# Single-residue replacements in a nanobody designed against a DUF6894 domain-containing protein

Target, a DUF6894 domain-containing protein from Alphaproteobacteria: MPRFYINFRNADEIAKDDIGVELPSLEDARAVALISAREIVADNIKGNAKNPLEAVIITGESGEDLMTIPARDVLPESLKK

Starting nanobody binder, numbered sequentially along its chain: DVQLQASGGGSVQAGGSLRLSCVASQNIHRFYAVGWYRQVPGSQRERVALIYADVITYAGSVEGRFTISRDNAKNSIYLQMNNLKPEDSAVYYCRARRLRDYWGQGTQVTVSS

A model of the two together, with the target as the first chain:
């Protein structure tokens, strides 16, 4: 199975994933990344974070960018209004 | 800041069992990766068991003998270690990751033949 790394970016830095996870597909990695991103965004809202999540970046074993999910795409449609 | 407190280590004879606990100062469900690592003096810290999102993986040397679990109500991560072998002797560290890594202080496991 391919190995994916789920990285989190805010204005100051990228919190790089040095663990990774083996998943059957990039679509499965996206689903995993969204679960984590929603928890981070929820905490950013609760704490009125000065430096909230900007994006989630899924990379492969060579460090290549496979997918970037902007934080606004993590939100339910009703919260974007 | 997040604090992890590891406990449950001790001395046991081969074939015995131990259960390690790691208590977090924050809700453990907020961490997308939680796990247990171990280190023998002079070696690198090695992964033993990991919960990454909802995917559980084990090092091959412990598969079938160790079980990692999480109890969100108690903010705790556990490692049930059965059929222990002298080769399992190490300091065991819990790890939790969200934006940054947090490590417990370690708990010694000693398995005598």
């Amino acid at each position: 199975m391919p190995r994916f790394y789920i990285n989190f970016r805010n204005a100051d830095e990228i919190a790089k994933d040095d663990i990774g996870v083996e998943l059957p597909s990039l679509e499965d990695a996206r689903a995993v990344a969204l679960i984590s991103a929603r928890e981070i965004v929820a905490d950013n809202i609760k704490g009125n974070a000065k430096n909230p999540l900007e994006a989630v970046i899924i990379t492969g074993e060579s460090g290549e960018d496979l997918m970037t999910i902007p934080a606004r795409d993590v939100l339910p449609e009703s919260l974007k209004k | 800041d997040v604090q992890l407190q590891a406990s449950g280590g001790g001395s046991v004879q081969a074939g015995g069992s131990l259960r390690l606990s790691c208590v977090a100062s924050q809700n453990i469900h907020r961490f997308y990766a939680v796990g247990w690592y171990r280190q023998v003096p002079g070696s690198q810290r090695e992964r033993v068991a990991l919960i990454y999102a909802d995917v559980i993986t084990y090092a091959g040397s412990v598969e079938g003998r160790f079980t990692i679990s999480r109890d969100n109500a108690k903010n705790s991560i556990y490692l049930q270690m059965n059929n222990l072998k002298p080769e399992d002797s190490a300091v065991y560290y819990c790890r939790a990751r969200r934006l940054r890594d947090y490590w417990g202080q370690g708990t010694q496991v000693t398995v005598s033949s």

All structures and binding outcomes described here are computed predictions, not measurements.

## 1. Y52->F

Predicted binding drops when the binder carries Y52->F in CDR2. In the parent, the best design so far, Y52 lies against target I6, D17, I19, G20, V21 and V32 and forms a hydrogen bond with D17. Phenylalanine keeps the ring but lacks the hydroxyl, which may help seat so large a side chain. The mutant has no reliable pose in which to check this, and the parent is retained.

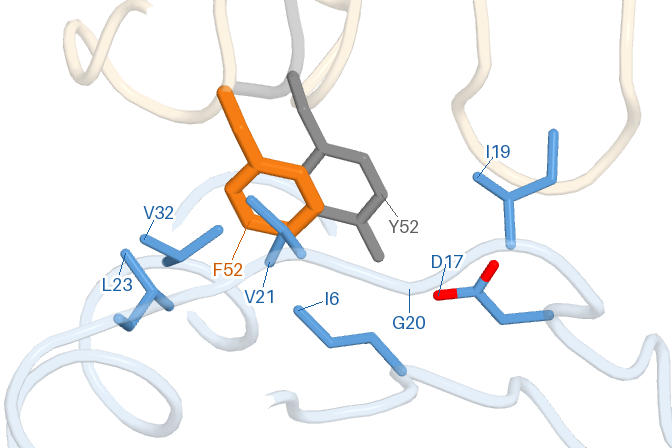
Y52->F near target I6, D17, I19, V21 and V32, with the old side chain in gray, the new one in orange and target residues in blue. Dashes in these pictures mark polar contacts in a single prediction; some don't hold up in repeat predictions, and the text doesn't count them.

## 2. L50->V

The L50->V form is predicted to perform better than the parent. This CDR2 position only grazes target I19, whether it holds leucine or the shorter valine. Elsewhere, binder R30 stops packing against target D43. These contacts do not explain the gain. L50->V is carried forward.

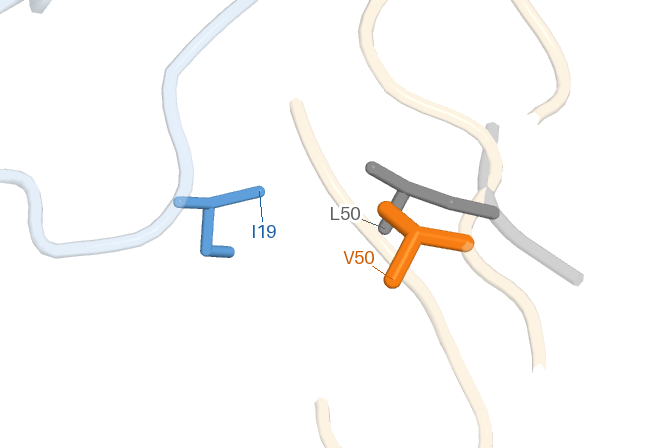
L50->V beside target I19.

## 3. R95->N

Compared with the parent, R95->N is predicted to bind far worse. Binder R95, in CDR3, forms a salt bridge with target D18 and rests against I19. Asparagine is neutral and much shorter, so it probably supplies neither the charge nor the reach that this acidic loop favors. The mutant cannot be placed on the target with confidence, and R95 stays.

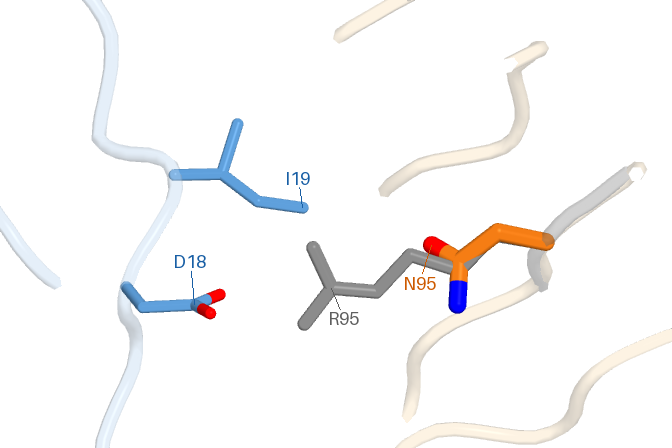
R95->N near target D18 and I19, with the mutant overlaid on the parent's pose.

## 4. R97->I

Introducing R97->I into CDR3 lowers the binder's predicted affinity. In the parent, R97 forms hydrogen bonds with the backbone of target A15 and K16. An isoleucine side chain has no polar group to offer, which is a plausible cause, although the mutant's pose is too uncertain to show it. The replacement is dropped.

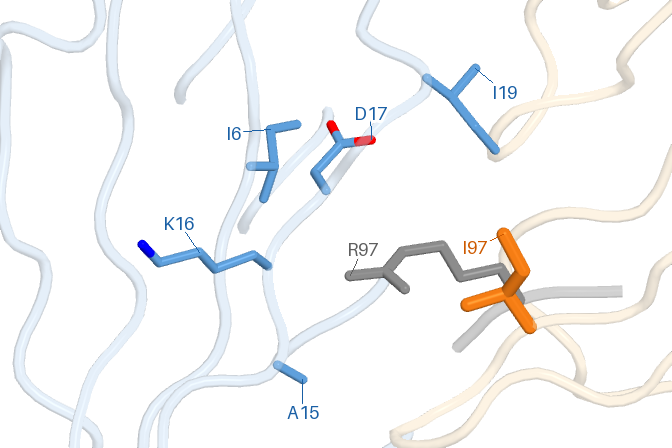
R97->I near target A15, K16 and D17.

## 5. Y52->D

Following Y52->D, the binder is expected to bind about as strongly as before. Aspartate gives up the tyrosine's contacts with target I6, D17, I19 and G20, but still touches V21 and forms a hydrogen bond with the E22 backbone. Binder Y32 gains packing on target I6, V21 and V32, while binder A53 and V55 lose packing and the R95 bridge to target D18 disappears. These changes may roughly cancel, with Y32 partly taking over from the missing ring. The parent is kept.

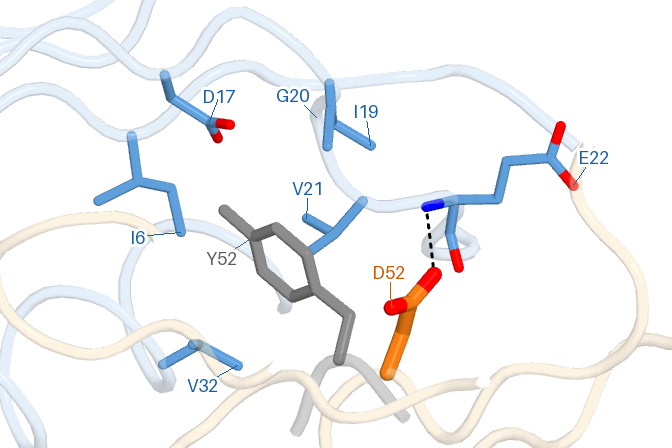
Y52->D among target I6, D17, I19, V21 and E22.

## 6. L99->M

With L99->M in CDR3, predicted binding rises. The parent's leucine packs only against target F8, whereas methionine also reaches N10, A15 and I40. A longer, unbranched and flexible side chain appears to fit this largely nonpolar patch more fully. Binder R47 also moves away from the like-charged target R3, and binder R95 loses its packing on target I19. This mutant becomes the parent.

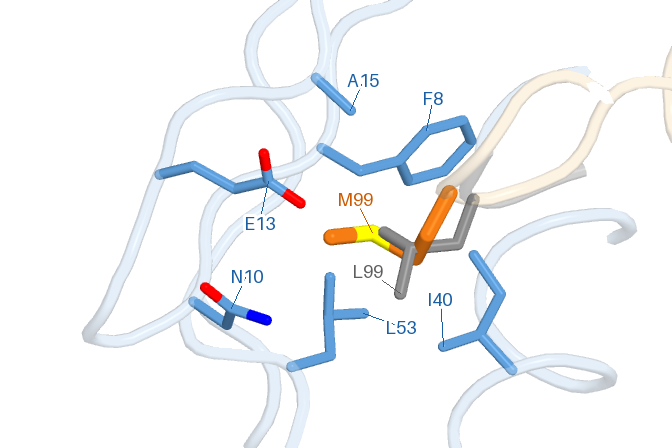
L99->M among target F8, N10, A15 and I40.

## 7. R97->F

The R97->F form performs far worse than the parent in the prediction. Binder R97 here forms a hydrogen bond with the target K16 backbone, which a phenyl ring cannot replace, and no dependable pose emerges for the mutant. Taken with the isoleucine result, this suggests that hydrophobic bulk is a poor substitute for arginine's hydrogen-bond donors. R97 is retained.

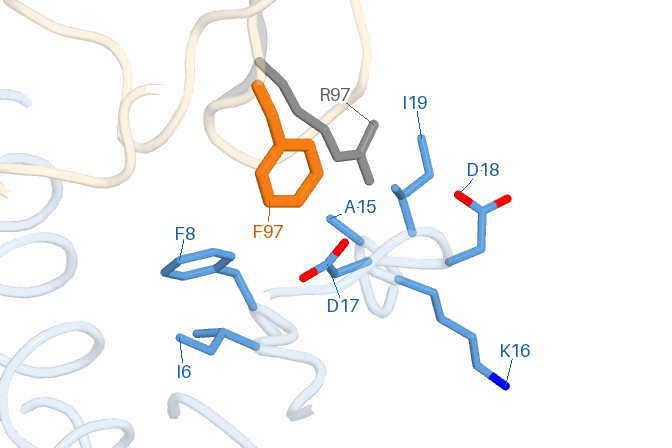
R97->F near target A15, K16, D17 and D18.

## 8. A33->Y

Relative to the parent, A33->Y is predicted to bind worse. The small CDR1 alanine makes only slight contact with target I19, while tyrosine packs against it. The added contact does not account for the decline. The ring may crowd neighboring binder residues, but that is conjecture. A33 is kept.

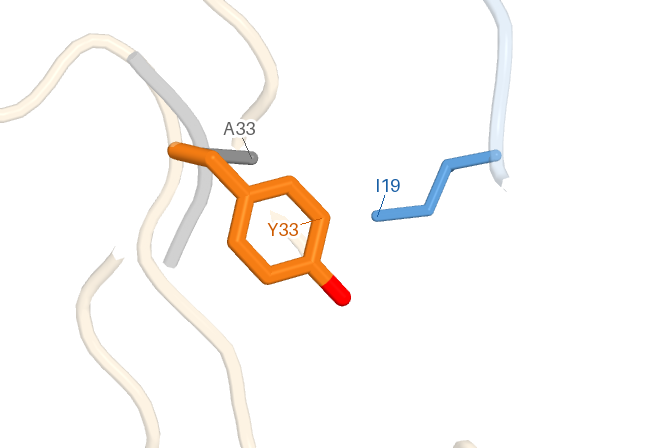
A33->Y beside target I19.

## 9. Y52->F

Introducing Y52->F, now into a binder carrying L50->V/L99->M, sharply lowers predicted affinity. Phenylalanine packs against target I6, V21 and V32, but loses the D17 hydrogen bond and the contacts with D17, I19 and G20. Binder M99 leaves target A15, and binder R47 again approaches target R3, although binder Y37 and R95 gain packing on target I19.

Aspartate also lacked the D17 bond without a penalty, so losing it cannot be the whole explanation. More likely, a bulky ring is useful here only when a hydroxyl anchors it. The parent is unchanged.

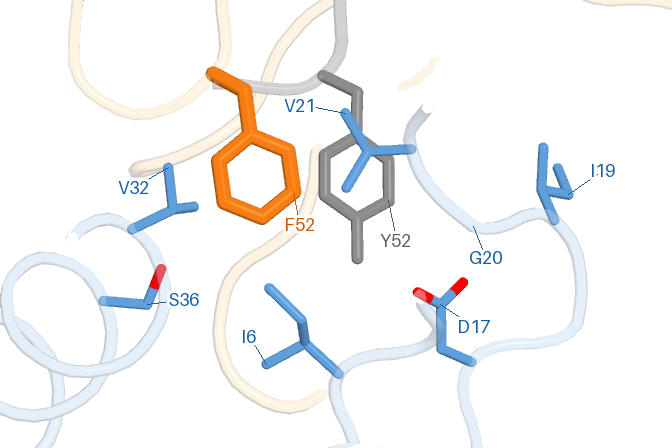
Y52->F among target I6, D17, I19, V21 and V32.

## 10. R30->I

After R30->I, modelled binding is about as strong as before. Binder R30, in CDR1, forms a salt bridge with target D43 but also sits near the positive K46. Isoleucine removes both interactions and only brushes target E39, while binder R47 comes close to target R3. The lost attraction and the relieved repulsion may offset each other. The replacement is not adopted.

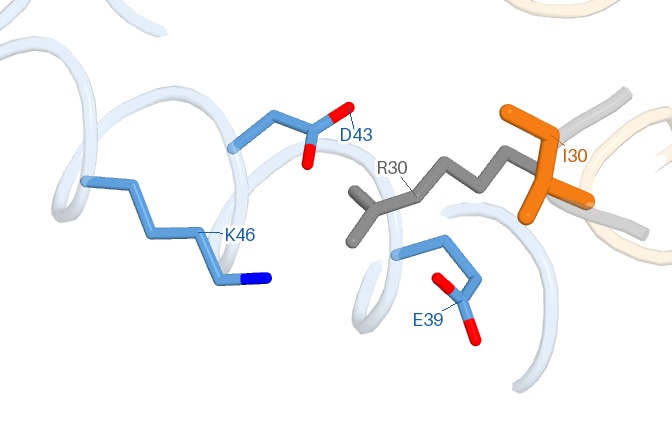
R30->I near target E39, D43 and K46.

## 11. Y52->R

Predicted binding falls steeply with Y52->R. Arginine could in principle pair with target D17, as the tyrosine hydroxyl does, but it would also bring a long, charged side chain among the nonpolar I6, I19 and V21. That mismatch is a possible cause, though the mutant yields no trustworthy pose. The parent is retained.

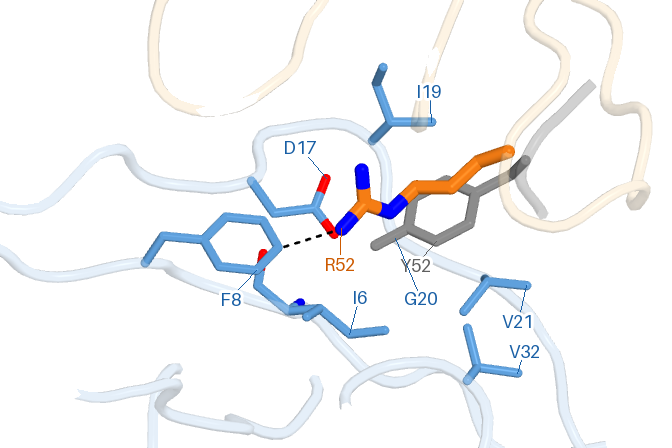
Y52->R near target I6, D17, I19 and V21.

## 12. Y52->T

The Y52->T form is predicted to outperform the parent. The pose shifts, and threonine packs against target V21, L23 and V32, leaving the tyrosine's contacts with I6, D17, I19 and G20. Binder Y32 gains target I6 and V32, and framework Y37 gains target I19. Binder R30 moves away from target K46, while binder A53 and V55 lose their contacts with target V32 and V21, respectively.

As with aspartate, a short side chain seems to make room for binder Y32, and threonine's methyl group probably suits the nonpolar surroundings better than a carboxylate does. Y52->T is carried forward.

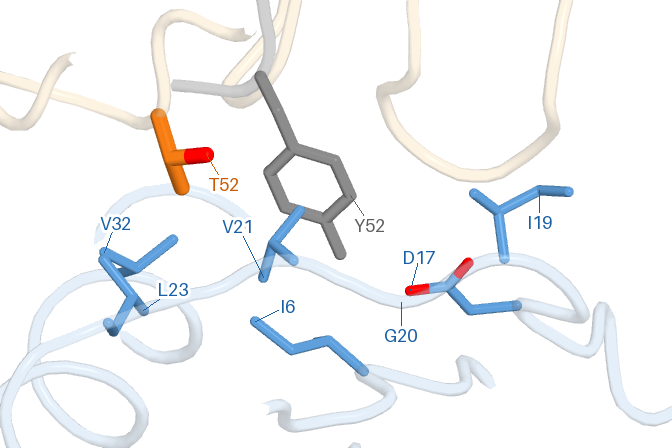
Y52->T among target I6, D17, V21, L23 and V32.

## 13. Y32->V

Compared with the parent, Y32->V is expected to bind far worse. The CDR1 tyrosine spans target I6 and F8 on a strand and V32 and S36 on a helix. In a shifted pose, valine touches target F8, S36 and I40 but no longer reaches target I6 or V32. Binder Y37 also loses target I19, T52 loses target L23, and R47 loses its salt bridge with target E22, despite some new packing by binder V50 and V55. Nonpolar character without the ring's size appears insufficient, and Y32 stays.

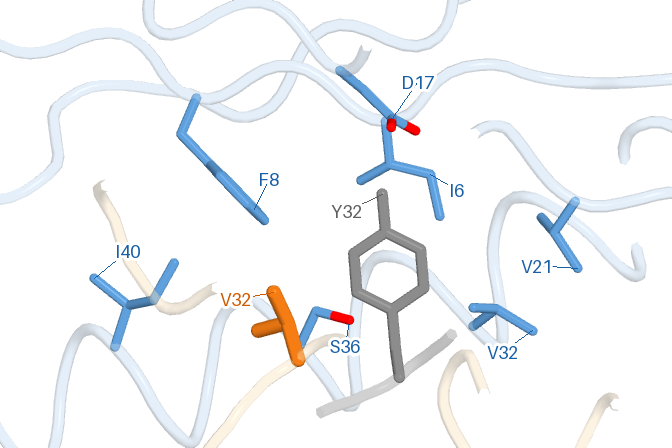
Binder Y32->V among target I6, F8, V32, S36 and I40.

## 14. Y32->N

Introducing Y32->N reduces predicted affinity. Of the tyrosine's target partners, asparagine keeps only S36, and the pose again shifts. Binder T52 and V55 leave target L23, and T57 leaves target M1, while binder R30, R97 and M99 gain target E39, F8 and N10, respectively. A small polar side chain probably cannot cover the hydrophobic surface beneath the ring, though the contacts do not make clear why it costs less than valine. The parent is kept.

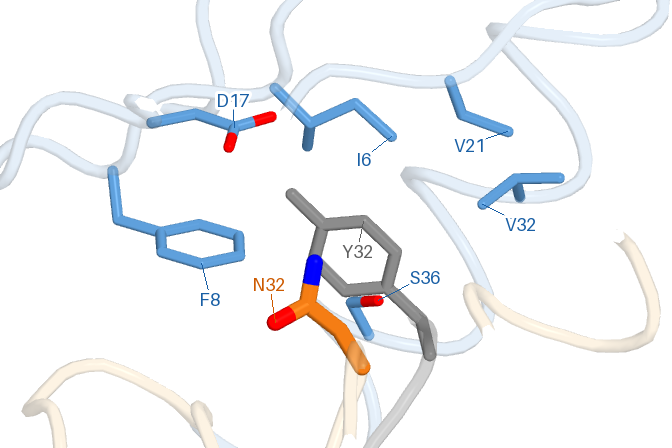
Binder Y32->N near target I6, F8, V32 and S36.

## 15. V55->W

Following V55->W, the binder is predicted to hold the target about as strongly as before. The CDR2 valine already packs against target M1 and L23, and tryptophan keeps both while adding P24. The position evidently has room for a large side chain, but the extra contact, perhaps too exposed to matter, brings no clear benefit. V55 is retained.

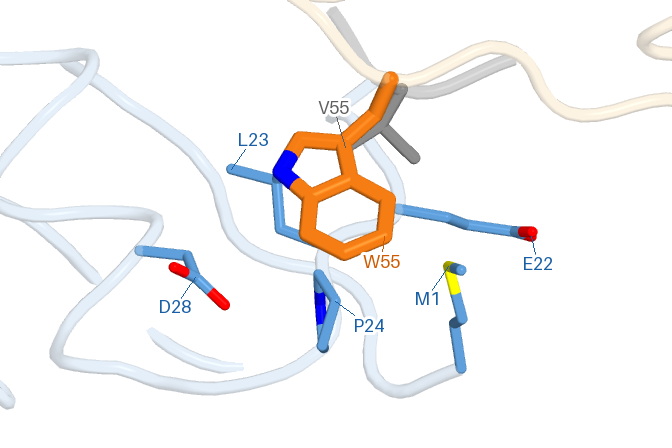
V55->W beside target M1, L23 and P24.

## 16. Y32->G

Computed binding drops sharply with Y32->G. Glycine removes all of the ring's packing on target I6, F8, V32 and S36, leaving a backbone hydrogen bond to S36. Binder R30 gains packing on target E39, and R98 on target S36 and E39, but these do not compensate. Every smaller residue tried at binder position 32 fares worse, which supports a need for a large side chain there. The replacement is discarded.

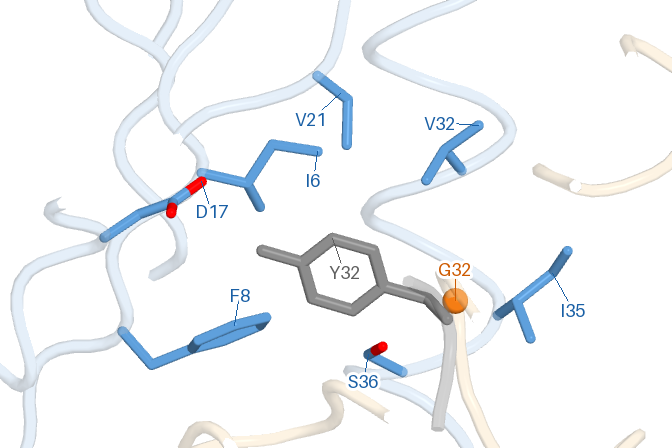
Binder Y32->G near target I6, F8, V32 and S36.

## 17. D101->S

The D101->S form is predicted to perform worse than the parent. Binder D101, in CDR3, lies near the like-charged target D17, and serine removes that repulsion while making no stable target contact. However, the pose shifts: binder Y32 trades target F8 for D17, Y37 loses target I19, and R47 loses its bridge to target E22. The aspartate may help shape CDR3, perhaps through the binder's nearby arginines, in a way that outweighs its unfavorable neighbor. D101 stays.

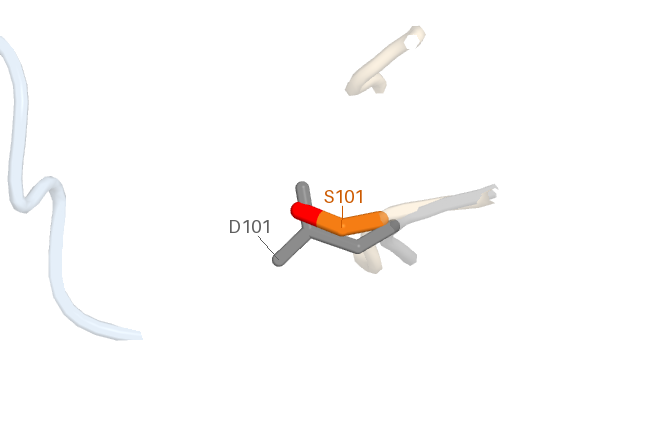
D101->S, with the parent overlaid on the mutant's pose and no target residue near enough to be drawn.

## 18. R98->V

Relative to the parent, R98->V is predicted to bind far worse. Binder R98 ties CDR3 to the target helix through a salt bridge with D43 and a hydrogen bond to the E39 backbone. Valine can form neither and packs against target I40 instead. The pose shifts much as it does with D101->S, and binder Y32, Y37 and R47 lose target F8, I19 and E22, respectively. The arginine therefore seems to help fix the binder's orientation, and it is retained.

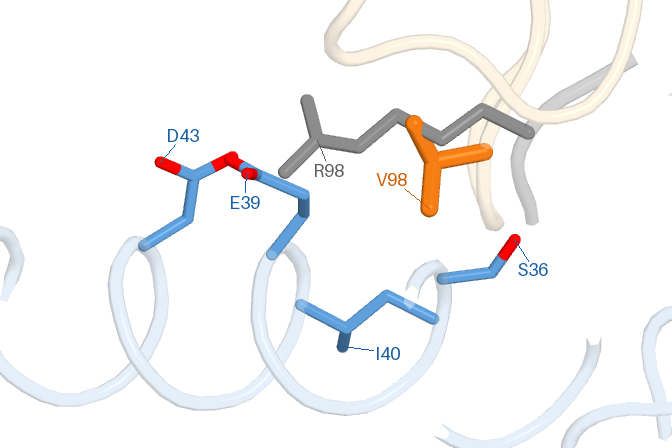
R98->V near target S36, E39, I40 and D43.

## 19. T57->L

Introducing T57->L greatly lowers predicted affinity. The CDR2 threonine rests against target M1, whereas leucine leaves M1 and only skims R3. In the shifted pose, binder Y32 forms a hydrogen bond with target D17, but Y37 loses target I19 and R47 loses its bridge to target E22. The larger side chain may not fit the parent's arrangement, though the small local contact alone does not explain so large a decline. T57 is kept.

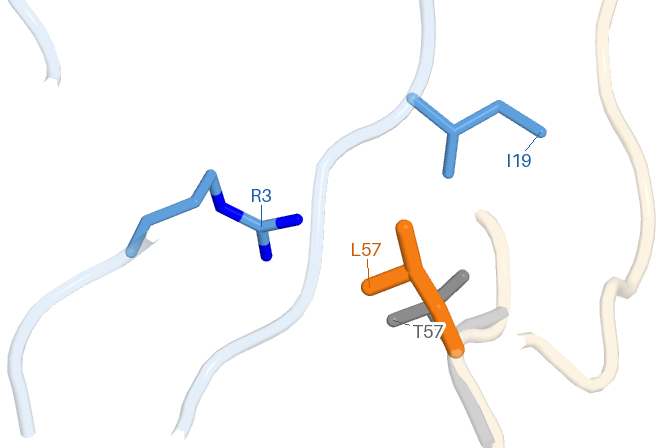
T57->L near target R3 and I19, with the parent overlaid on the mutant's pose.

## The resulting design and the target's preferences

The best design is mutant 12, which carries L50->V/Y52->T/L99->M. It is predicted to bind far better than the starting nanobody, and its interface is modelled with confidence.

Final sequence: DVQLQASGGGSVQAGGSLRLSCVASQNIHRFYAVGWYRQVPGSQRERVAVITADVITYAGSVEGRFTISRDNAKNSIYLQMNNLKPEDSAVYYCRARRMRDYWGQGTQVTVSS

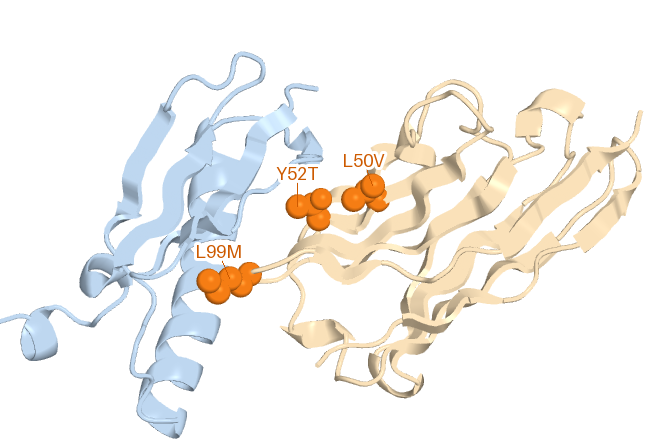
The final complex, with the target in pale blue, the binder in pale orange and the side chains that differ from the start as orange spheres.

The predictions favor a binder that covers the nonpolar surface between the target's strands and helix. This calls for a large ring, here tyrosine, at binder position 32 over target I6, F8, V32 and S36, and a flexible methionine at 99 against target F8, A15 and I40. In CDR2, compact residues are favored: valine at 50, threonine at 52 against target V21, L23 and V32, and threonine at 57 against target M1.

Around this patch, the predictions favor arginines in CDR3. In the final model, binder R95 pairs with target D17 and bonds to the G20 backbone, R97 bonds to the backbone of target I6 and A15, and R98 pairs with target D43. Binder Y37 and W103 on target I19, and salt bridges from binder R47 and R100 to target E22 and E13, add contacts that were not tested directly. Binder positions 30 and 55 each tolerate a very different residue without gain.

The predictions argue against shrinking binder Y32, replacing R95, R97 or R98 with uncharged residues, and placing phenylalanine or arginine at 52, tyrosine at 33 or leucine at 57. They also favor keeping binder D101 despite its like-charged neighbor. Against this target, an added contact or a removed repulsion is not enough by itself to improve predicted binding, and its effect on the whole pose has to be considered.